The target was the UbiC transcription regulator-associated domain-containing protein of Escherichia coli.

Target sequence: MWHVKRVRYRKQKPVALEETWMPLALFPDLTWQVMENSKYHFIEEVKKMVIDRSEQEIIPLMPTEEMSRLLNISQTKPILEKVSRGYLVDGQVFEYSRNAFNTDDYKFTLIAQRKSPR

Starting minibinder: GLKIKTTVTKSGKDIDVKIKITADDGDDDEEEVEAMAEALEAQADDLREDYPGYNITVDVDIDGNLSDEQLRVVQAAAIVTAMGLQDFFLNH

Structure prediction before any mutation:
């Protein structure tokens, strides 16, 4: 299993802690550079794999000490965790991921909608 | 409690998003269910505007009544789903 853990930033602010697993059997040629920059391009255009779907569960939870430190949030601030499985058209799981999101991020979207009617 | 399951399916340029929301069978509040459905549709409209080359369909199935706290969680889940679509299917 390839295992990658990274913090995603928006405007220099940590907004998500992403943890991703990908099977070695499907991706023996995966590199760190691909994982950082062009993972889905690599899967679809280089490996010529056909992605079928993503199945996801979203769970509210309290951050661990590690999550609090990496996301720069209080341990008393609830977060959202998304657990995902990506499937190829043949039914193989090509990706398993866990993403912990700072809840402040979704507030920006709601404010923009109220100020900019569709 | 609250359970949110999302399935995102891609077939060429066709993106199908199914969101199943299950809440405890508590006090009824049909107005909050409708308000939530409108918020989720607004998120889908934003995605369609940003990605006009794709045909995006969003189906939301809500089972039960949501508290104000649970509504905020569902709205956040819609945003998280939209972020995942940008990374996973739409190649921006």
């Amino acid at each position: 299993m390839w295992h990658v853990k990274r913090v995603r930033y928006r405007k220099q602010k940590p907004v998500a802690l992403e943890e991703t697993w990908m099977p070695l059997a499907l991706f023996p040629d995966l590199t760190w550079q691909v994982m950082e920059n062009s993972k889905y391009h690599f899967i679809e255009e280089v490996k010529k794999m056909v992605i079928d779907r993503s199945e996801q569960e979203i769970i509210p939870l309290m951050p661990t000490e590690e999550m609090s430190r990496l996301l720069n949030i209080s341990q008393t601030k609830p977060i959202l965790e998304k657990v995902s499985r990506g499937y190829l058209v043949d039914g193989q799981v090509f990706e398993y991921s866990r993403n912990a999101f700072n809840t402040d991020d979704y507030k920006f979207t709601l404010i923009a909608q109220r100020k900019s009617p569709r | 409690g609250l359970k949110i399951k999302t399935t995102v399916t891609k077939s060429g340029k066709d993106i199908d998003v199914k969101i199943k929301i299950t809440a405890d069978d508590g006090d009824d509040d049909e107005e909050e269910v409708e308000a939530m459905a409108e918020a989720l549709e607004a998120q889908a409209d934003d995605l369609r505007e940003d990605y006009p080359g794709y045909n995006i369909t969003v189906d939301v199935d809500i089972d039960g009544n949501l508290s104000d706290e649970q509504l905020r969680v569902v709205q956040a889940a819609a945003i998280v789903t939209a972020m995942g679509l940008q990374d996973f299917f739409l190649n921006h």

Computation, not experiment, underlies every structure and every effect on binding reported here.

The first mutant carried K5S in the binder's first strand, where K5 lay against target E57. On this prediction, the substitution would make binding much weaker. No reliable complex was obtained, possibly because serine lacks lysine's reach and positive charge beside the glutamate. The starting design remained the current lead.

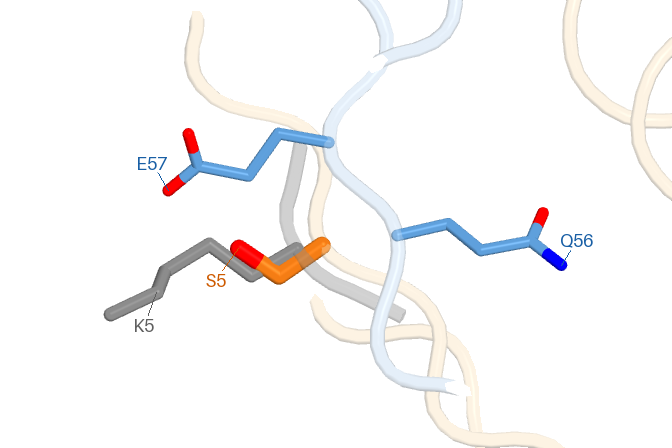
K5S near target Q56 and E57, with the old side chain in gray, the new one in orange and target residues in blue. Throughout, dashed lines are the polar contacts of just the one model drawn; the discussion ignores those that don't recur across predictions.

H92N altered the binder's C-terminal residue, which had no persistent target contact. The predicted comparison with the current lead was a tie. N92 also formed no lasting contact, which probably explained the tolerance, and it was not retained.

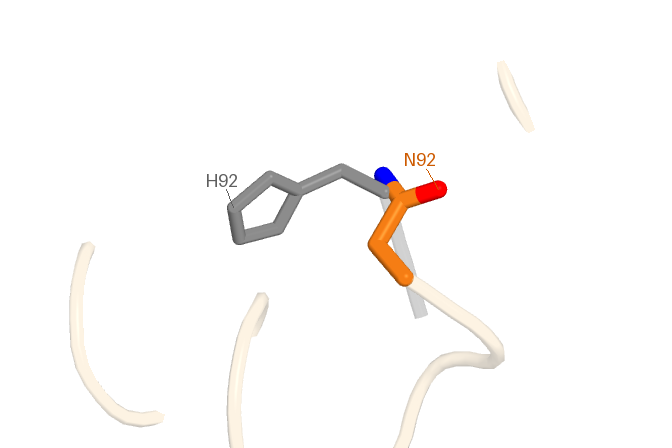
H92N, with no target residue close enough to be drawn.

K5Y placed an aromatic ring at the binder position facing target E57. It was predicted to compromise affinity and was dropped. The binding mode was again uncertain. Both replacements removed a positive charge, suggesting that bulk could not stand in for lysine here.

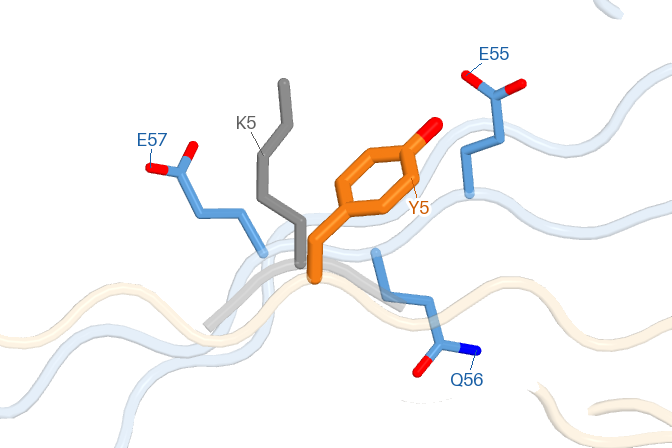
K5Y beside target E55, Q56 and E57.

D45Q removed a charge from the binder's first helix, at a site without steady target contact. Under this variant, the modelled interaction was strongly disfavored. The mutant could not be placed confidently on the target and was discarded. The contacts did not explain the loss.

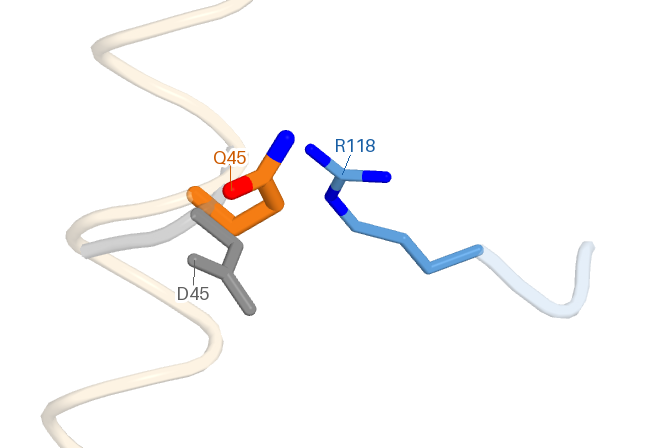
D45Q overlaid on the current lead's pose, with target R118.

Q86E added a charge to the binder's second helix, where Q86 made no consistent contact. The calculation indicated stronger binding, and the mutant became the current lead. E86 formed no steady contact either, but the pose shifted, bringing binder T7 against target R53 and binder H92 against target Y40. The benefit therefore appeared indirect.

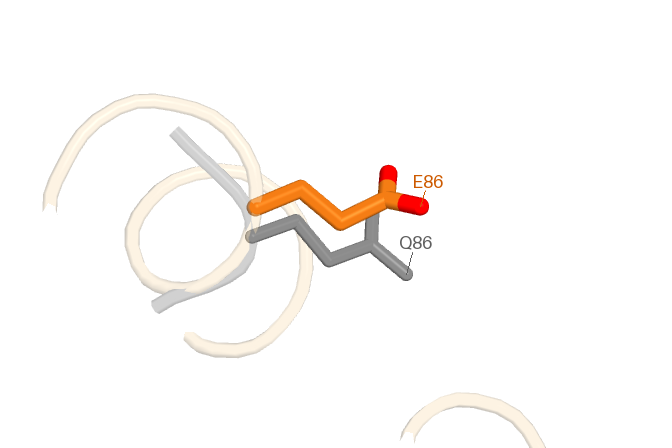
Q86E, with no target residue within drawing range.

T6I and M83K were tested together. Binder T6 shared a backbone hydrogen bond with target Q56, while M83, in the second helix, grazed target R8. The current lead held a large predicted advantage over this pair, which yielded no dependable pose. Isoleucine may have crowded the paired strands, or lysine may have been repelled by the arginine, but the effects could not be separated.

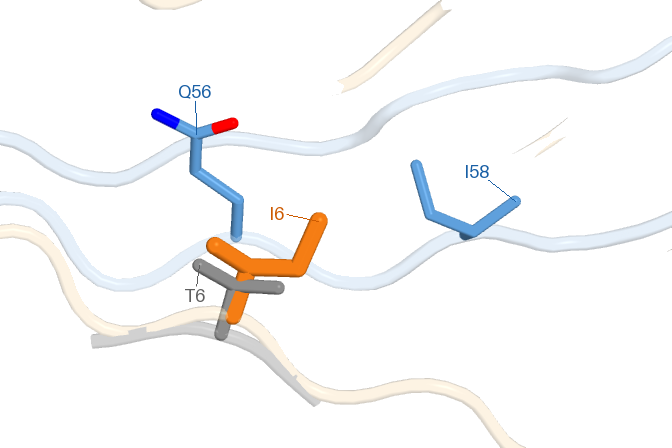
T6I with target Q56 and I58.

The next mutant combined T6S, at the same strand position, with D87E in the second helix. Binder D87 formed a salt bridge with target R8 and lay near the like-charged target E18. The combination severely compromised computed affinity, left the pose unresolved and was rejected. Serine favors strands less than threonine does, and the longer glutamate may have fitted poorly between the target's charges. Either could have been responsible.

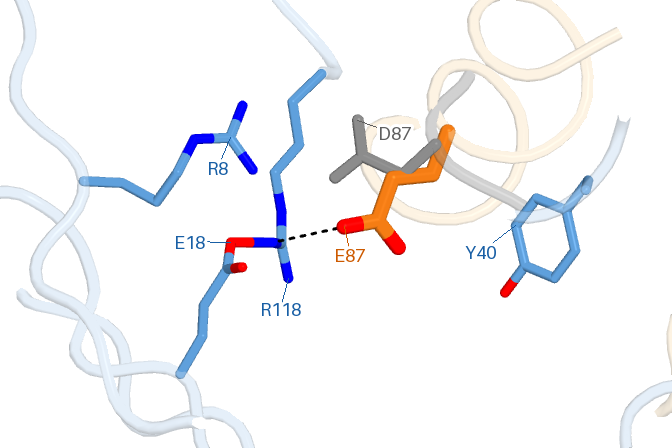
D87E among target R8, E18, Y40 and R118.

E49Q and Q75H changed the binder's first and second helices, respectively, at sites lacking regular target contact. The modelled interaction was essentially unaffected, and neither was kept. The new residues gained no stable contacts, while binder H92 lost its packing on target Y40, suggesting that this contact contributed little.

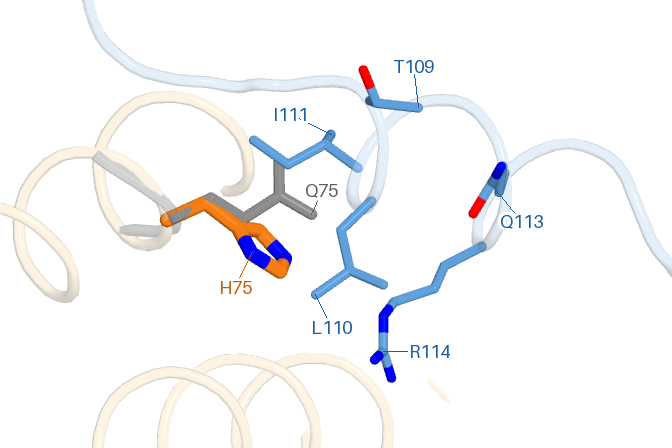
Q75H near target T109, L110, I111, Q113 and R114.

T7W enlarged a first-strand binder residue that rested against target R53. According to the prediction, it would make binding far weaker. No credible binding mode emerged, perhaps because the indole was too bulky beside the target strand, so T7 stayed.

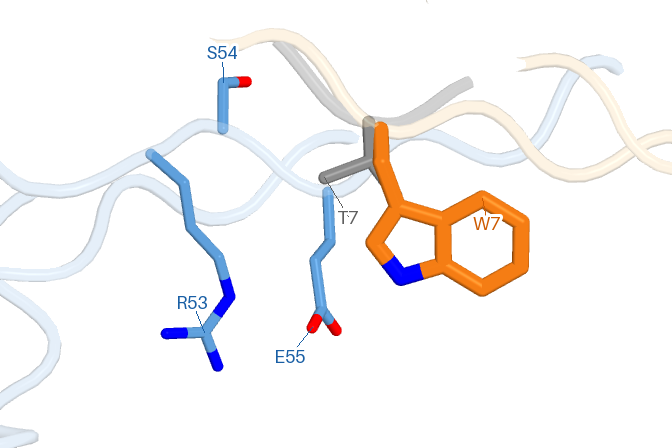
T7W alongside target R53, S54 and E55.

T6V exchanged a hydroxyl for a methyl group on the binder residue whose backbone bonded to target Q56. The predicted advantage went to the mutant, which became the current lead. V6 preserved the hydrogen bond and also packed against Q56. The pose shifted, with binder A76 reaching target L80 and binder T7 leaving target R53. Valine probably suited the site by adding nonpolar surface while keeping threonine's size and branching, unlike isoleucine or serine, although those were tested only in pairs.

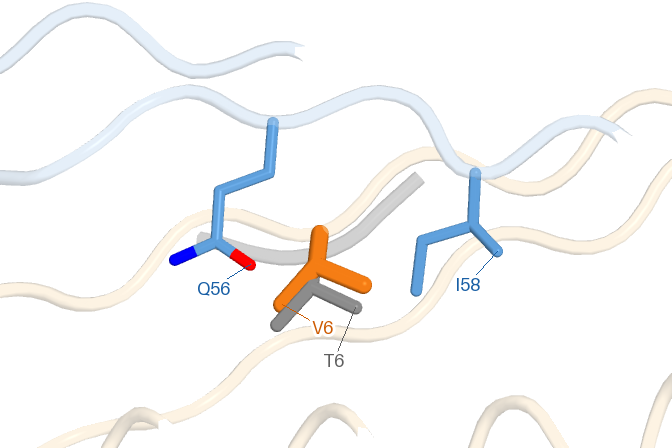
T6V with target Q56 and I58.

V8Y lay further along the binder strand, where V8 made a backbone hydrogen bond with target S54. It reduced predicted affinity and was not adopted. Y8 kept the bond and packed against target S54 and Q56, but binder V6 lost its side-chain contact with Q56. The ring thus appeared to compete with a useful neighbor.

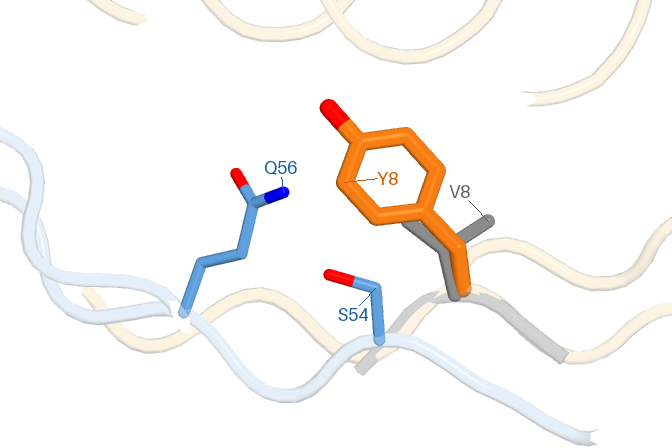
V8Y beside target S54 and Q56.

I79F altered a residue of the binder's second helix that leaned on target Y106. Under this variant, the computed interaction was about the same, so I79 was retained. F79 still touched Y106, and in a shifted pose binder A76 moved from target L80 to Y106. The site apparently accepted either hydrophobic side chain.

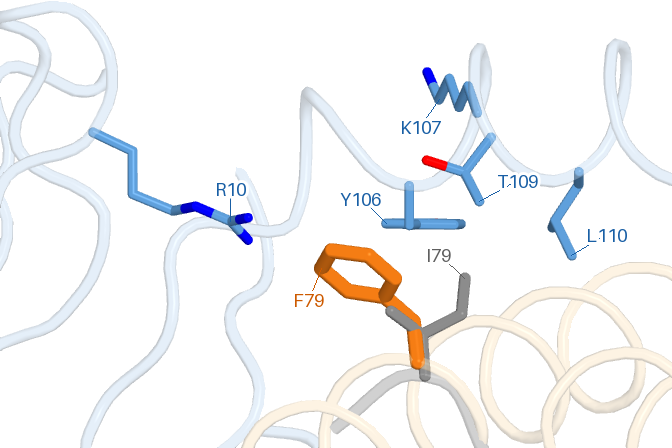
I79F near target R10, Y106, K107, T109 and L110.

I4F changed a first-strand binder residue that met target I58 through both a backbone hydrogen bond and side-chain packing. On this prediction, binding would be much weaker. The mutant lacked a trustworthy pose and was set aside. A rigid ring may have fitted poorly where two aliphatic side chains had met.

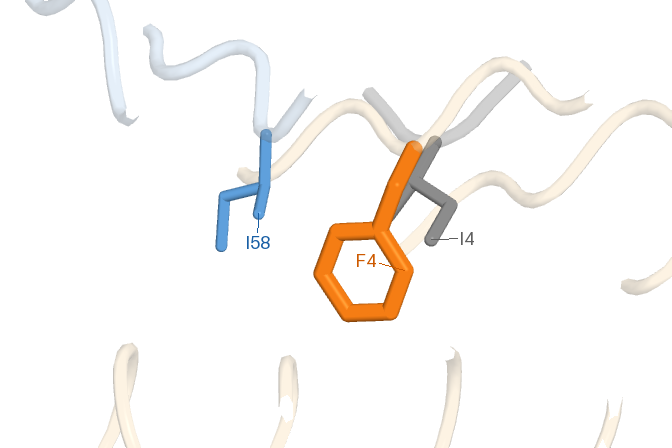
I4F next to target I58.

V73E introduced an acid into the binder's second helix, where V73 contacted target P60. The predicted comparison heavily favored the current lead, which was kept. E73 still touched P60, so the penalty probably came from placing a carboxylate against a nonpolar surface with no compensating charge.

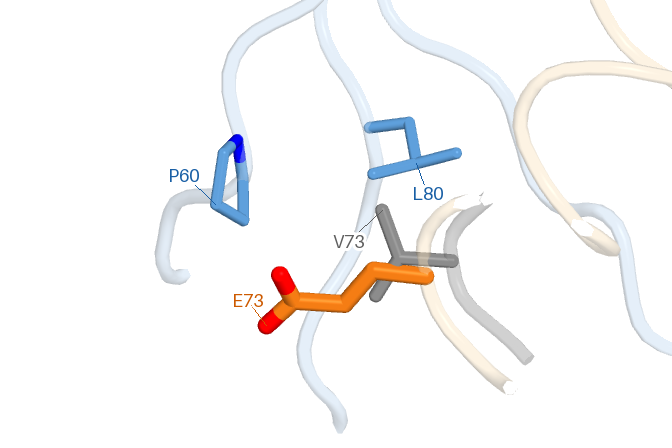
V73E with target P60 and L80.

V8L revisited the binder position hydrogen-bonded to target S54. It left predicted affinity largely unchanged and was not carried forward. L8 maintained the bond and packed on target S54 and Q56, while binder F88 gained contacts with target R53 and S54. Unlike tyrosine, leucine left binder V6 against Q56, which may explain why it was tolerated. The extra contacts brought no evident benefit.

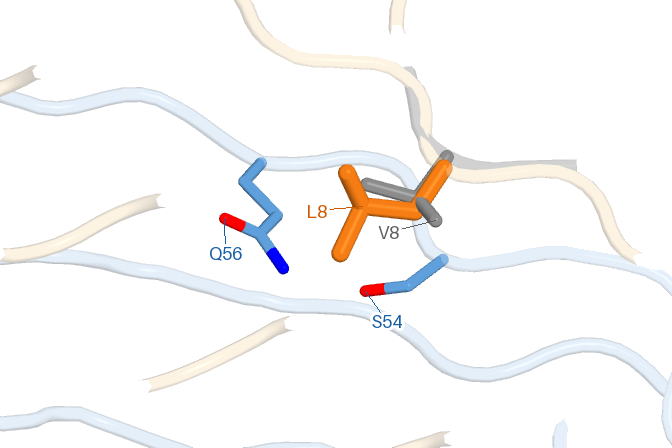
V8L beside target S54 and Q56.

D50K reversed a charge in the binder's first helix, at a position with no sustained target contact. The modelled interaction was practically unaffected, and the current lead stood. K50 found no steady partner, although binder F88 gained a contact with target S54. Charge at position 50 seemed to matter little.

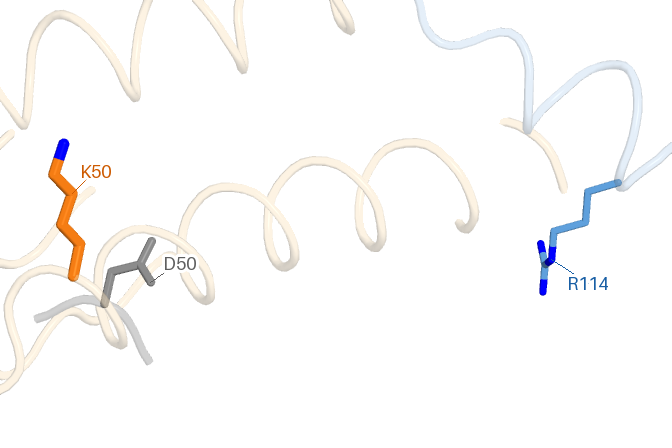
D50K near target R114.

I4M was paired with F89P. Binder I4 bonded to and packed on target I58, while F89, in the second helix, touched target S54. Together they were predicted to weaken binding greatly and were rejected. M4 kept both interactions, whereas P89 had no steady contact. Binder F88 gained target S54, and binder A76 lost target L80. Proline, which disrupts helices, was the likelier cause, but neither substitution was tested alone.

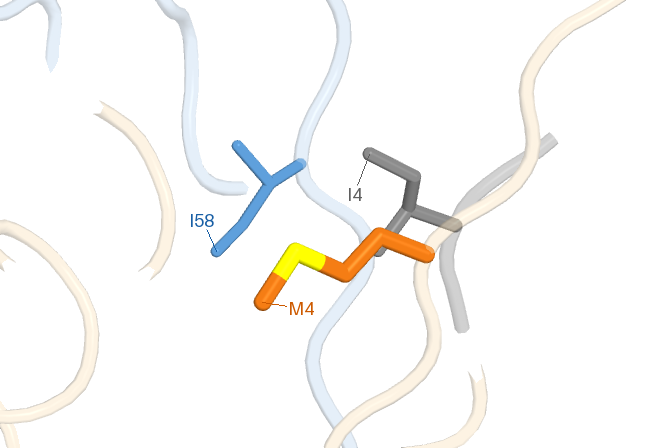
I4M next to target I58.

D50I and G84V added hydrophobic side chains to the binder's first and second helices, respectively. D50 had no regular contact, and G84 only brushed target K82. The current lead was far ahead in predicted binding, and the mutant had no well-defined pose. Since position 50 had tolerated lysine, crowding by V84 was plausible, although a contribution from I50 could not be excluded.

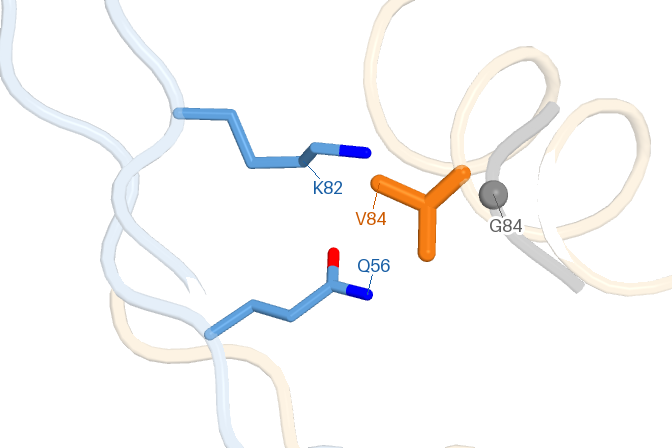
G84V with target Q56 and K82.

M83E and F88D placed two acids in the binder's second helix. M83 had packed on target F101 and Y106, and F88 on target K39 and Y40. The pair boosted predicted affinity and was retained. E83 formed a salt bridge with target R10, D88 still touched Y40, and binder F89 gained a contact with Y40. Binder A76 and V80 lost their contacts with target L80 and K82, respectively. Better charge complementarity probably outweighed the lost packing, consistent with the poor result for the pair containing M83K, but neither acid could be credited individually.

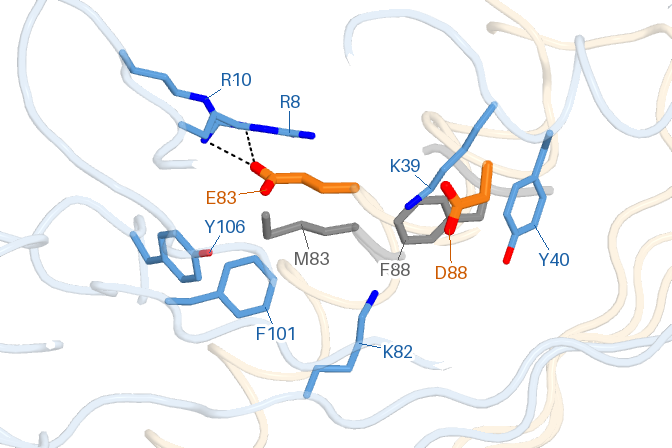
M83E and F88D with target R8, R10, K39, Y40, K82, F101 and Y106.

This mutant was the best design overall, carrying T6V, M83E, Q86E and F88D. Its interface was modelled with confidence, and its predicted binding was far stronger than that of the starting design.

Final minibinder: GLKIKVTVTKSGKDIDVKIKITADDGDDDEEEVEAMAEALEAQADDLREDYPGYNITVDVDIDGNLSDEQLRVVQAAAIVTAEGLEDDFLNH

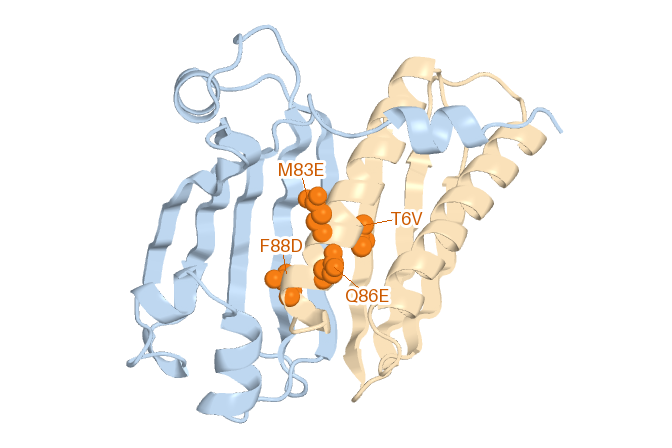
The final complex, with the target in pale blue, the binder in pale orange and side chains differing from the start as orange spheres.

Overall, the predictions favored a binder that paired one strand with the target and laid a helix alongside it. Binder positions 4, 6, 8 and 10 made backbone hydrogen bonds with target I58, Q56, S54 and D52, respectively. The favored side chains were aliphatic: isoleucine at 4, valine at 6, and valine or leucine at 8. Binder K5 and K10 complemented target E57 and E44. Aromatic substitutions at binder positions 4, 5, 7 and 8 were all disfavored, as was serine at 5.

Along the helix, the models favored nonpolar binder residues at 73, 77, 79 and 80, against target P60, I58, Y106 and F101, respectively. Toward its C-terminal end they favored acids, with binder E83 and D87 bridging to target R10 and R8, E86 apparently acting indirectly, and D88 joining F89 at target Y40. The predictions argued against an acid at binder position 73 and against D45Q, the latter for unclear reasons. Less certainly, because they were tested only in pairs, lysine at 83, valine at 84, glutamate at 87 and proline at 89 were also substitutions to avoid.